Biochemist: A phenylalanine sits at the very tip of the target's chain, at one edge of the binding site. The target is a DUF1652 domain-containing protein from Pseudomonas, possibly just one domain of it, and the binder is a 94-residue minibinder.

Target: MPTRFEAARTLIESSFTPFDCKCTLERDSFSVRIYDATDDMTHLVVTGIPLFKLDTPSGAQQVVDEIRAELAMTRLSSAGALSSF

Starting binder: MKRNILFIRNYFSGLPEEAREKVREIASEYGIEVDEIRVSFIYDKKRKKLLVIFYEGNDNPIFIEKLDVDFDFEKVDEEILEFVERLKEYLKRR

How do they meet?

Structural biologist: Every structure and binding effect here is computed, with nothing measured. The binder's first strand pairs with a target strand, F7, R9 and Y11 making backbone hydrogen bonds along target H43, V45 and T47. Binder R9 and R38 form salt bridges with target E70 and E66, respectively, while binder K49 and K66 rest against that terminal phenylalanine, F85.

Biochemist: Substitutions are all in the binder, and each design is compared with the incumbent, the best so far. What's the verdict on Y11S with K49I: tighter, looser or the same?

Structural biologist: Looser, by prediction, so the start remains the incumbent. Y11 lies against target V46, G48 and I49 and hydrogen-bonds to E66, a reach serine lacks, and K49 meets target F85. The variant has no reliable docked arrangement, so its contacts are unknown, and neither substitution can be blamed alone.

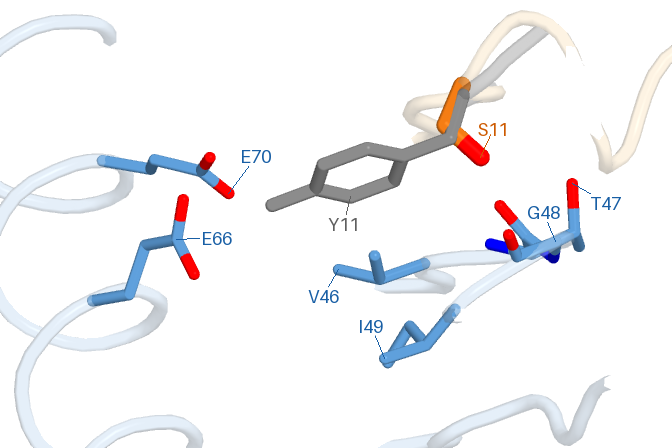
Y11S, laid onto the earlier pose near target V46, G48, I49 and E66, with the old side chain gray, the new one orange and target residues blue. The close-ups each come from a single predicted structure, whose polar contacts are dashed; a bond that most other predictions lack is treated as absent in the text.

Biochemist: I only want substitutions that improve binding. Does I5V qualify?

Structural biologist: It doesn't; predicted binding is flat. In the first strand, I5 only grazes target H43 and L82. Valine settles against target T74, S78 and L82, but that brings no clear benefit, and I5 stays.

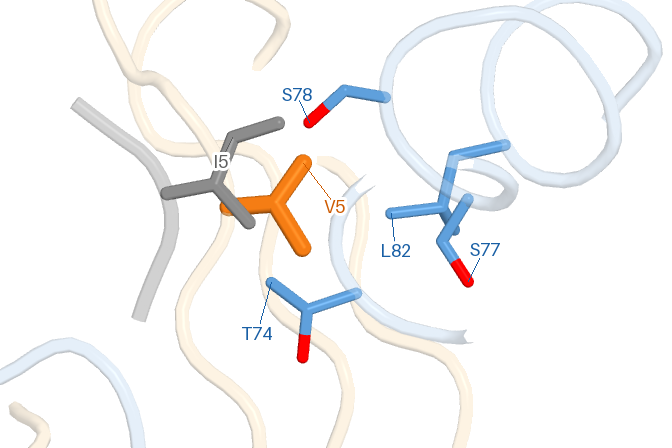
I5V beside target T74, S78 and L82.

Biochemist: Does I5A make the association less stable?

Structural biologist: No, modelled stability is about the same, and the incumbent stands. Alanine just brushes target T42, H43, S78 and L82. Apparently side-chain bulk matters little here.

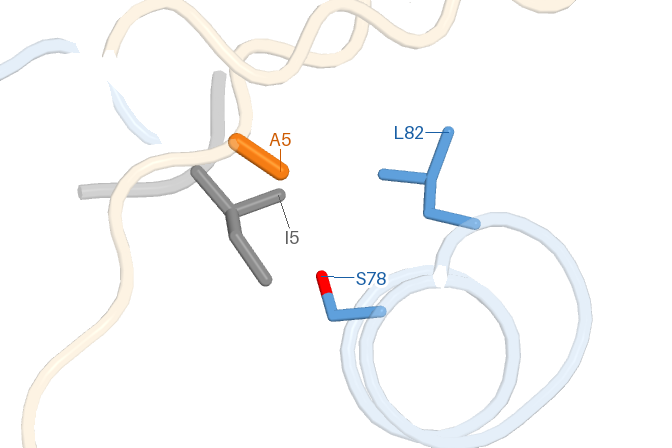
I5A near target S78 and L82.

Biochemist: Does E79V help or hurt?

Structural biologist: It's predicted to help, and becomes the incumbent. Position 79, in the binder's second helix, makes no lasting target contact as either residue. Elsewhere, binder I42 gains contact with target L82. Replacing a charge with a hydrophobic group may act through the binder's own fold, but the contacts don't establish that.

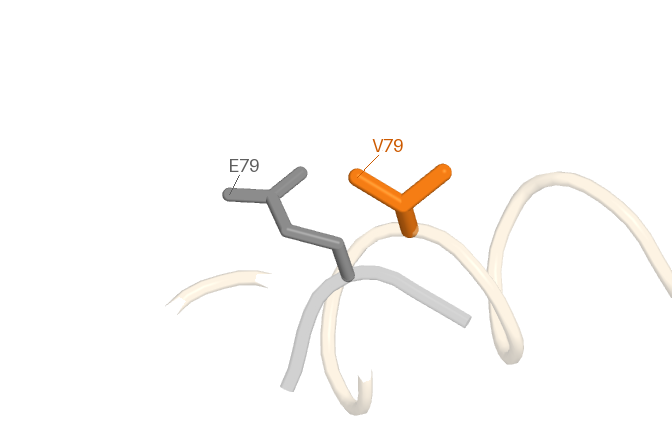
E79V, with no target residue close enough to draw.

Biochemist: Does L50W outperform the incumbent?

Structural biologist: No, it's predicted to underperform and is dropped. L50, in the third strand, lightly touches target F85, whereas tryptophan holds no target contact. The large ring may fit poorly in leucine's place.

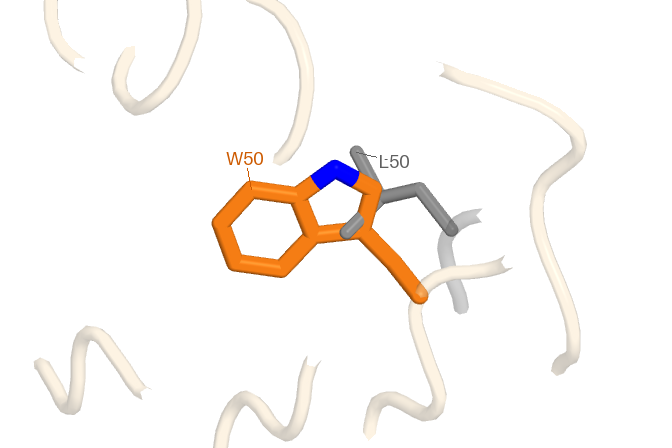
L50W, with no target residue near enough to show.

Biochemist: Your verdict on R47N with L50I?

Structural biologist: Looser in the model, so neither is kept. R47, in a loop, and L50 both skim target F85, and their replacements lose that touch. Binder L51 also comes off target L82. The hold on the target's tail seems to loosen, though this pair doesn't separate the causes.

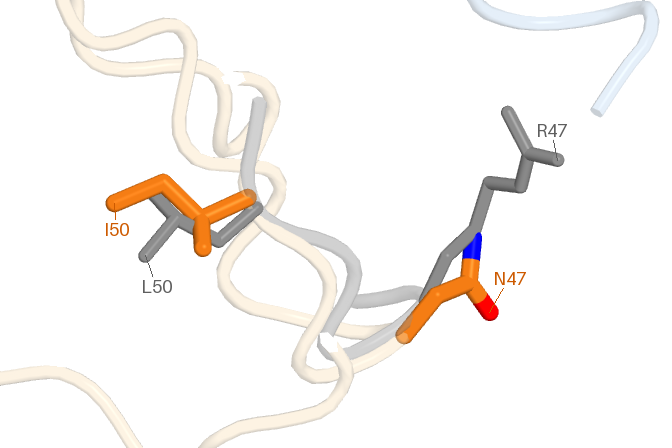
R47N and L50I, with the old binder laid onto the new pose and no target residue in range.

Biochemist: Does L6F make the cut?

Structural biologist: It doesn't; predicted binding goes down, and L6 stays. Both side chains lie against target T42, so the ring finds no new partner, while binder L51 loses target L82. Perhaps the extra bulk shifts how the binder sits.

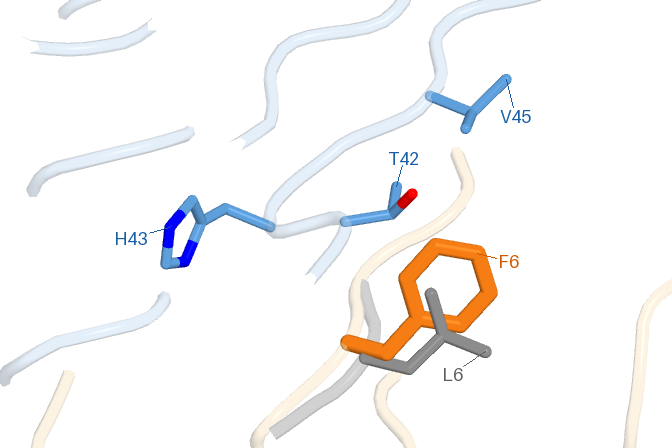
L6F beside target T42, H43 and V45.

Biochemist: Does M1S together with L6F destabilize the association?

Structural biologist: Yes, it's computed to be less stable, and both are discarded. Neither residue at position 1 engages the target. F6 now only glances off target T42 and H43, although binder I5 gains target S78. The result fits the penalty for L6F alone and says little about serine.

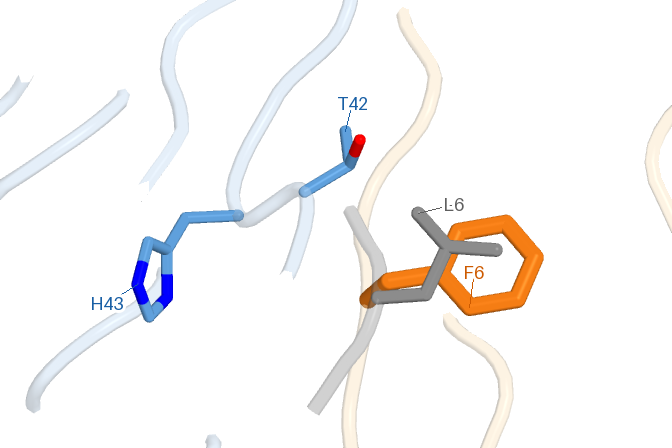
L6F near target T42 and H43.

Biochemist: And M1S with K2N, help or harm?

Structural biologist: Help, by prediction, and both join E79V in the incumbent. M1 and K2 have no persistent target contacts. Now S1 nestles against target F19 and H43, and N2 brushes H43 and S78. Binder R3 gains salt bridges to target D36 and D39, and I5 meets target S78. Shorter polar side chains may let the N-terminus lie down on the target, though the credit belongs to the pair.

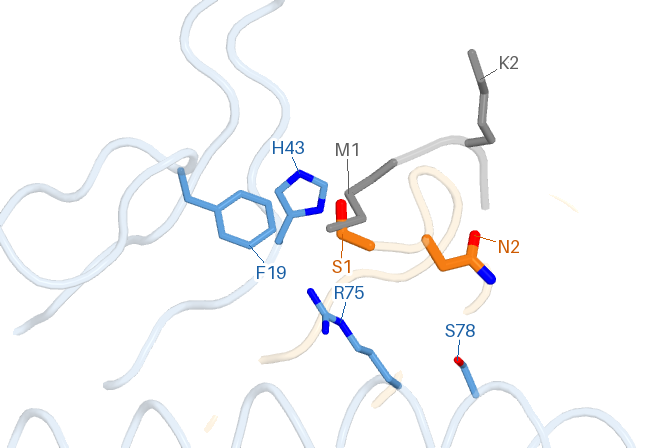
M1S and K2N near target F19, H43 and S78, with the old binder laid onto the new pose.

Biochemist: Does L50M with K66L beat that incumbent?

Structural biologist: No, it's expected to bind less well, so we keep neither. In the fourth strand, leucine preserves K66's contact with target F85, but M50 loses L50's light touch there. Binder S1, I42 and F73 also part from target F19, L82 and V45, respectively. I can't assign such scattered losses to one substitution.

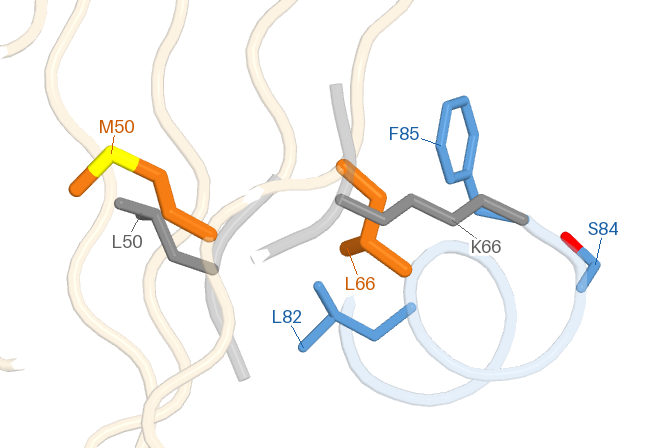
K66L and L50M with target L82, S84 and F85.

Biochemist: L50I by itself: tighter, looser or unchanged?

Structural biologist: Looser, the prediction says, and L50 stays. Isoleucine loses the glancing contact with target F85, while binder S1 and I5 leave target F19 and S78. Since even an isomer falls short, I suspect leucine's particular shape helps seat this part of the binder.

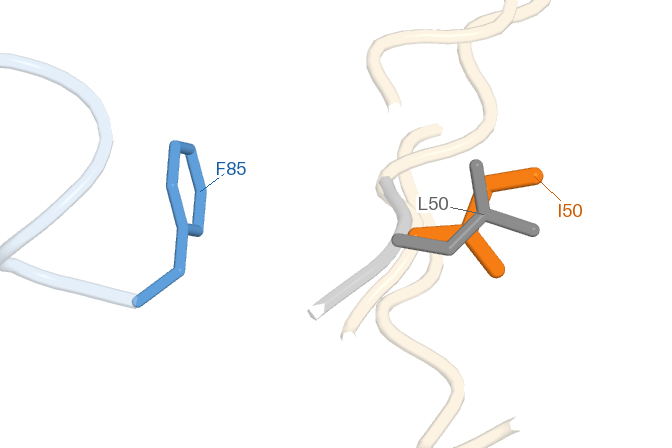
L50I near target F85.

Biochemist: Does I5P qualify as an improvement?

Structural biologist: No, modelled binding falls, and it's set aside. I5 rests on target S78, whereas proline only skims H43. Binder N4 picks up target H43, but S1 loses target F19 and R3 loses its salt bridges. Valine and alanine are tolerated in the starting design, so the likely trouble is proline's constrained backbone and missing amide hydrogen, both awkward in a strand.

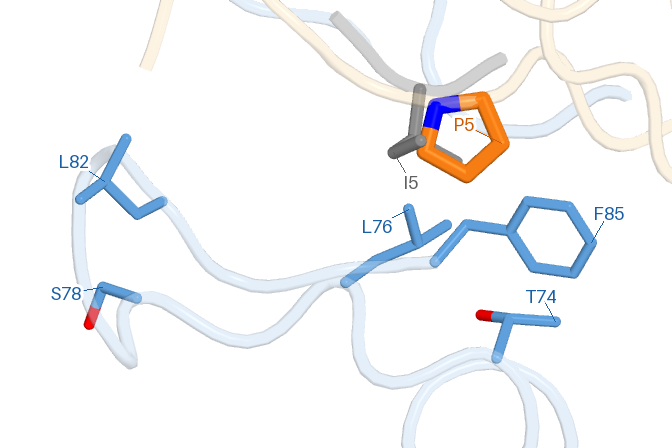
I5P near target T74, S78 and L82.

Biochemist: Is the association less stable with Y11Q and K49W?

Structural biologist: Yes, far less stable by prediction, so the incumbent holds. Here Y11 spreads across target V46, G48, I49, P50 and K53 and hydrogen-bonds to E66, while K49 lies on target F85. The variant can't be placed with confidence. Glutamine can hydrogen-bond but lacks a ring's broad face, a plausible cost, yet position 49 again changes too.

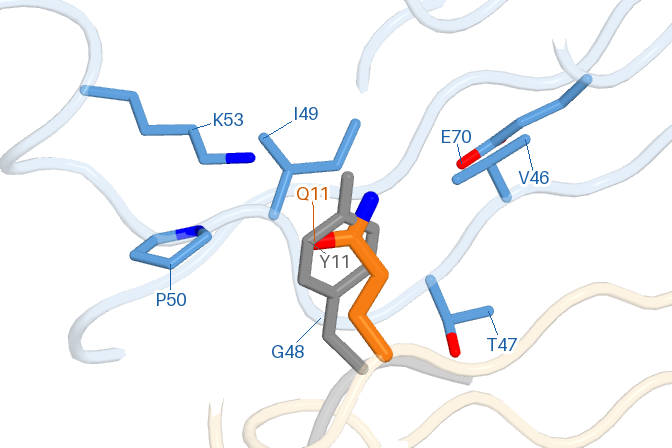
Y11Q beside target V46, G48, I49, P50 and K53.

Biochemist: Do I8L and R9S together help or hurt?

Structural biologist: They're predicted to hurt badly, and are rejected. L8 sits more fully against target V45 than I8 does. S9 keeps the backbone bonds to target V45 and T47 and the contact with V46, but offers E70 a hydrogen bond in place of a salt bridge. Binder R38 gains a bridge to that glutamate, while I5 and K49 lose target S78 and F85. Losing arginine's charge and reach beside an acidic helix is my suspect, though it isn't isolated.

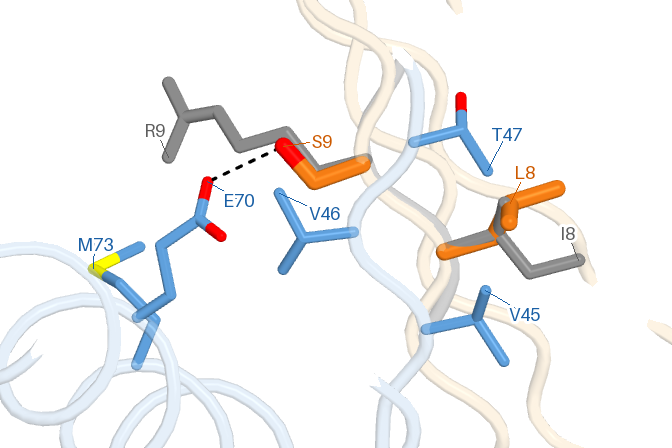
R9S and I8L with target V45, V46, T47 and E70.

Biochemist: Does R3Y outdo the incumbent?

Structural biologist: No, they're predicted to perform alike, and R3 stays. Tyrosine gives up the salt bridges to target D36 and D39, lies against target F19, H43 and R75, and hydrogen-bonds to R75. Binder S1 loses target F19. This loop position seems able to trade charge pairing for aromatic contact.

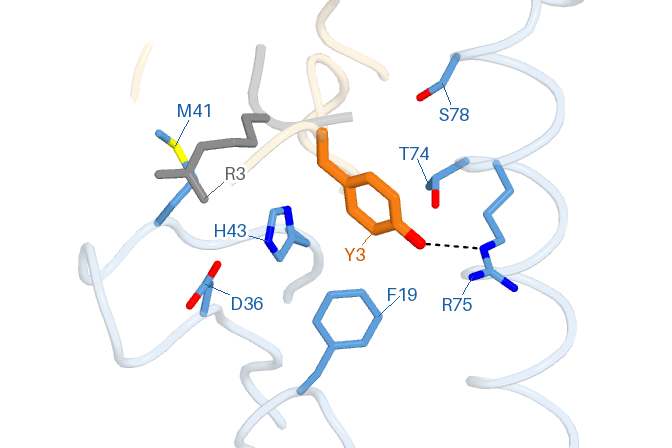
R3Y among target F19, D36, H43 and R75.

Biochemist: What's the verdict on F7L?

Structural biologist: Tighter, as modelled, and it enters the incumbent. Leucine retains the backbone bonds to target H43 and V45 and the contacts with L44 and T74, exchanging E70 for L71. A smaller aliphatic side chain may fit better than a rigid ring between the target's strand and helix.

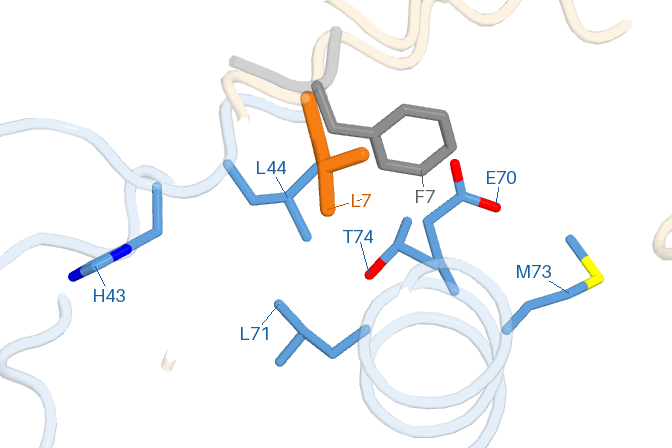
F7L among target L44, E70, L71 and T74.

Biochemist: Does D35N earn a place?

Structural biologist: It doesn't; expected binding is level. Aspartate and asparagine both lean on target F52 from a binder loop, so the charge seems unimportant to that contact.

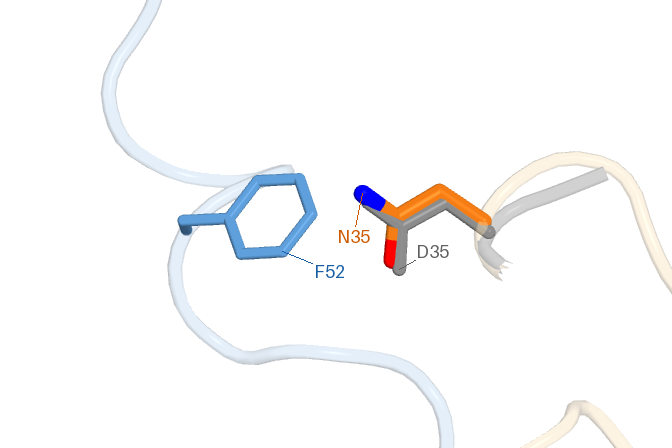
D35N beside target F52.

Biochemist: Does Y55N weaken the association?

Structural biologist: No, predicted stability is much the same, and the incumbent keeps Y55. That third-strand tyrosine only grazes target M73, and asparagine lets go of it. The touch apparently contributes little.

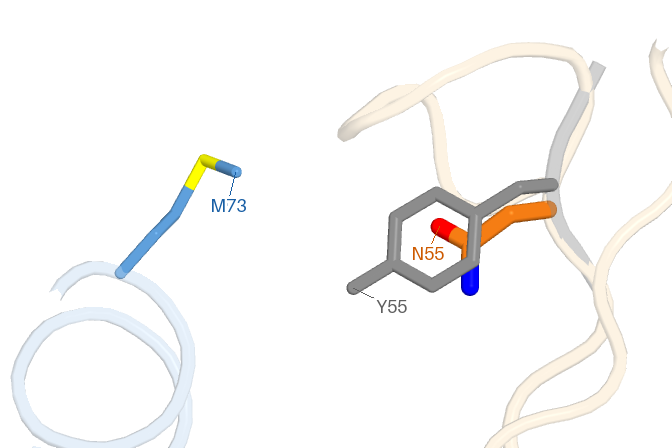
Y55N near target M73.

Biochemist: Does L7I help or hurt?

Structural biologist: Neither, by prediction, so L7 stays. Isoleucine keeps the backbone bonds and target L44 and T74, but touches E70 instead of L71. Binder I8 gains target V45, and R9 and Y11 gain side-chain packing with target E66. With both isomers doing similarly, aliphatic size and character probably matter more than reaching L71.

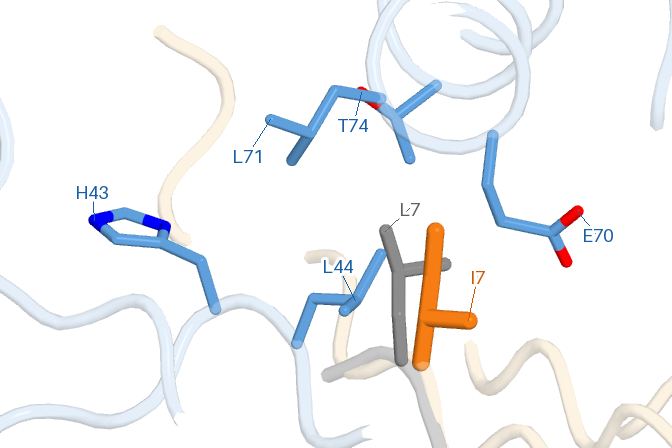
L7I among target L44, E70, L71 and T74.

Biochemist: Which design is best overall?

Structural biologist: The one carrying M1S, K2N, F7L and E79V. Its predicted binding is far better than the start's, with a confidently modelled interface.

Final binder: SNRNILLIRNYFSGLPEEAREKVREIASEYGIEVDEIRVSFIYDKKRKKLLVIFYEGNDNPIFIEKLDVDFDFEKVDEVILEFVERLKEYLKRR

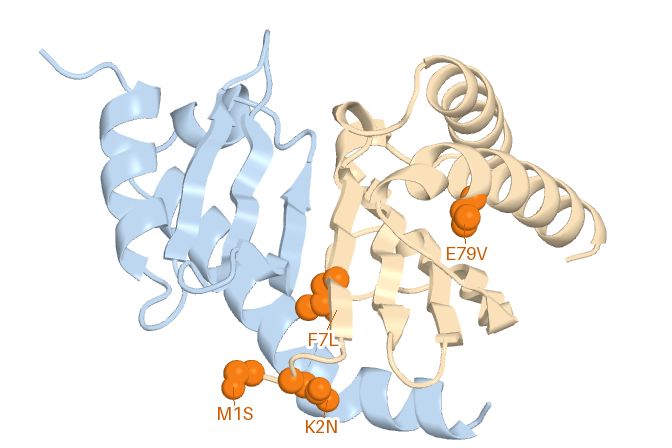
The whole final complex, with the target pale blue, the binder pale orange and side chains that differ from the start as orange spheres.

Biochemist: So what does this target want from a binder?

Structural biologist: The predictions favor a strand paired along target H43 to T47. On it, they favor leucine at binder position 6 against target T42, and leucine or isoleucine at 7 beside target L44 and T74. They also favor keeping R9, which bridges to target E66 and E70, and Y11, which covers the stretch from target V46 to K53, although each is only ever replaced alongside another substitution.

At the edges, the models prefer the short polar pair S1 and N2, with arginine or tyrosine at 3. Near target F85, they support retaining binder L50 and, less certainly, K49 and K66. Away from the interface, they prefer valine to glutamate at binder 79, while 35 and 55 tolerate asparagine. They argue against proline at 5, phenylalanine at 6 or 7, tryptophan or isoleucine at 50, and combinations that strip away the arginine at 9 or the ring at 11.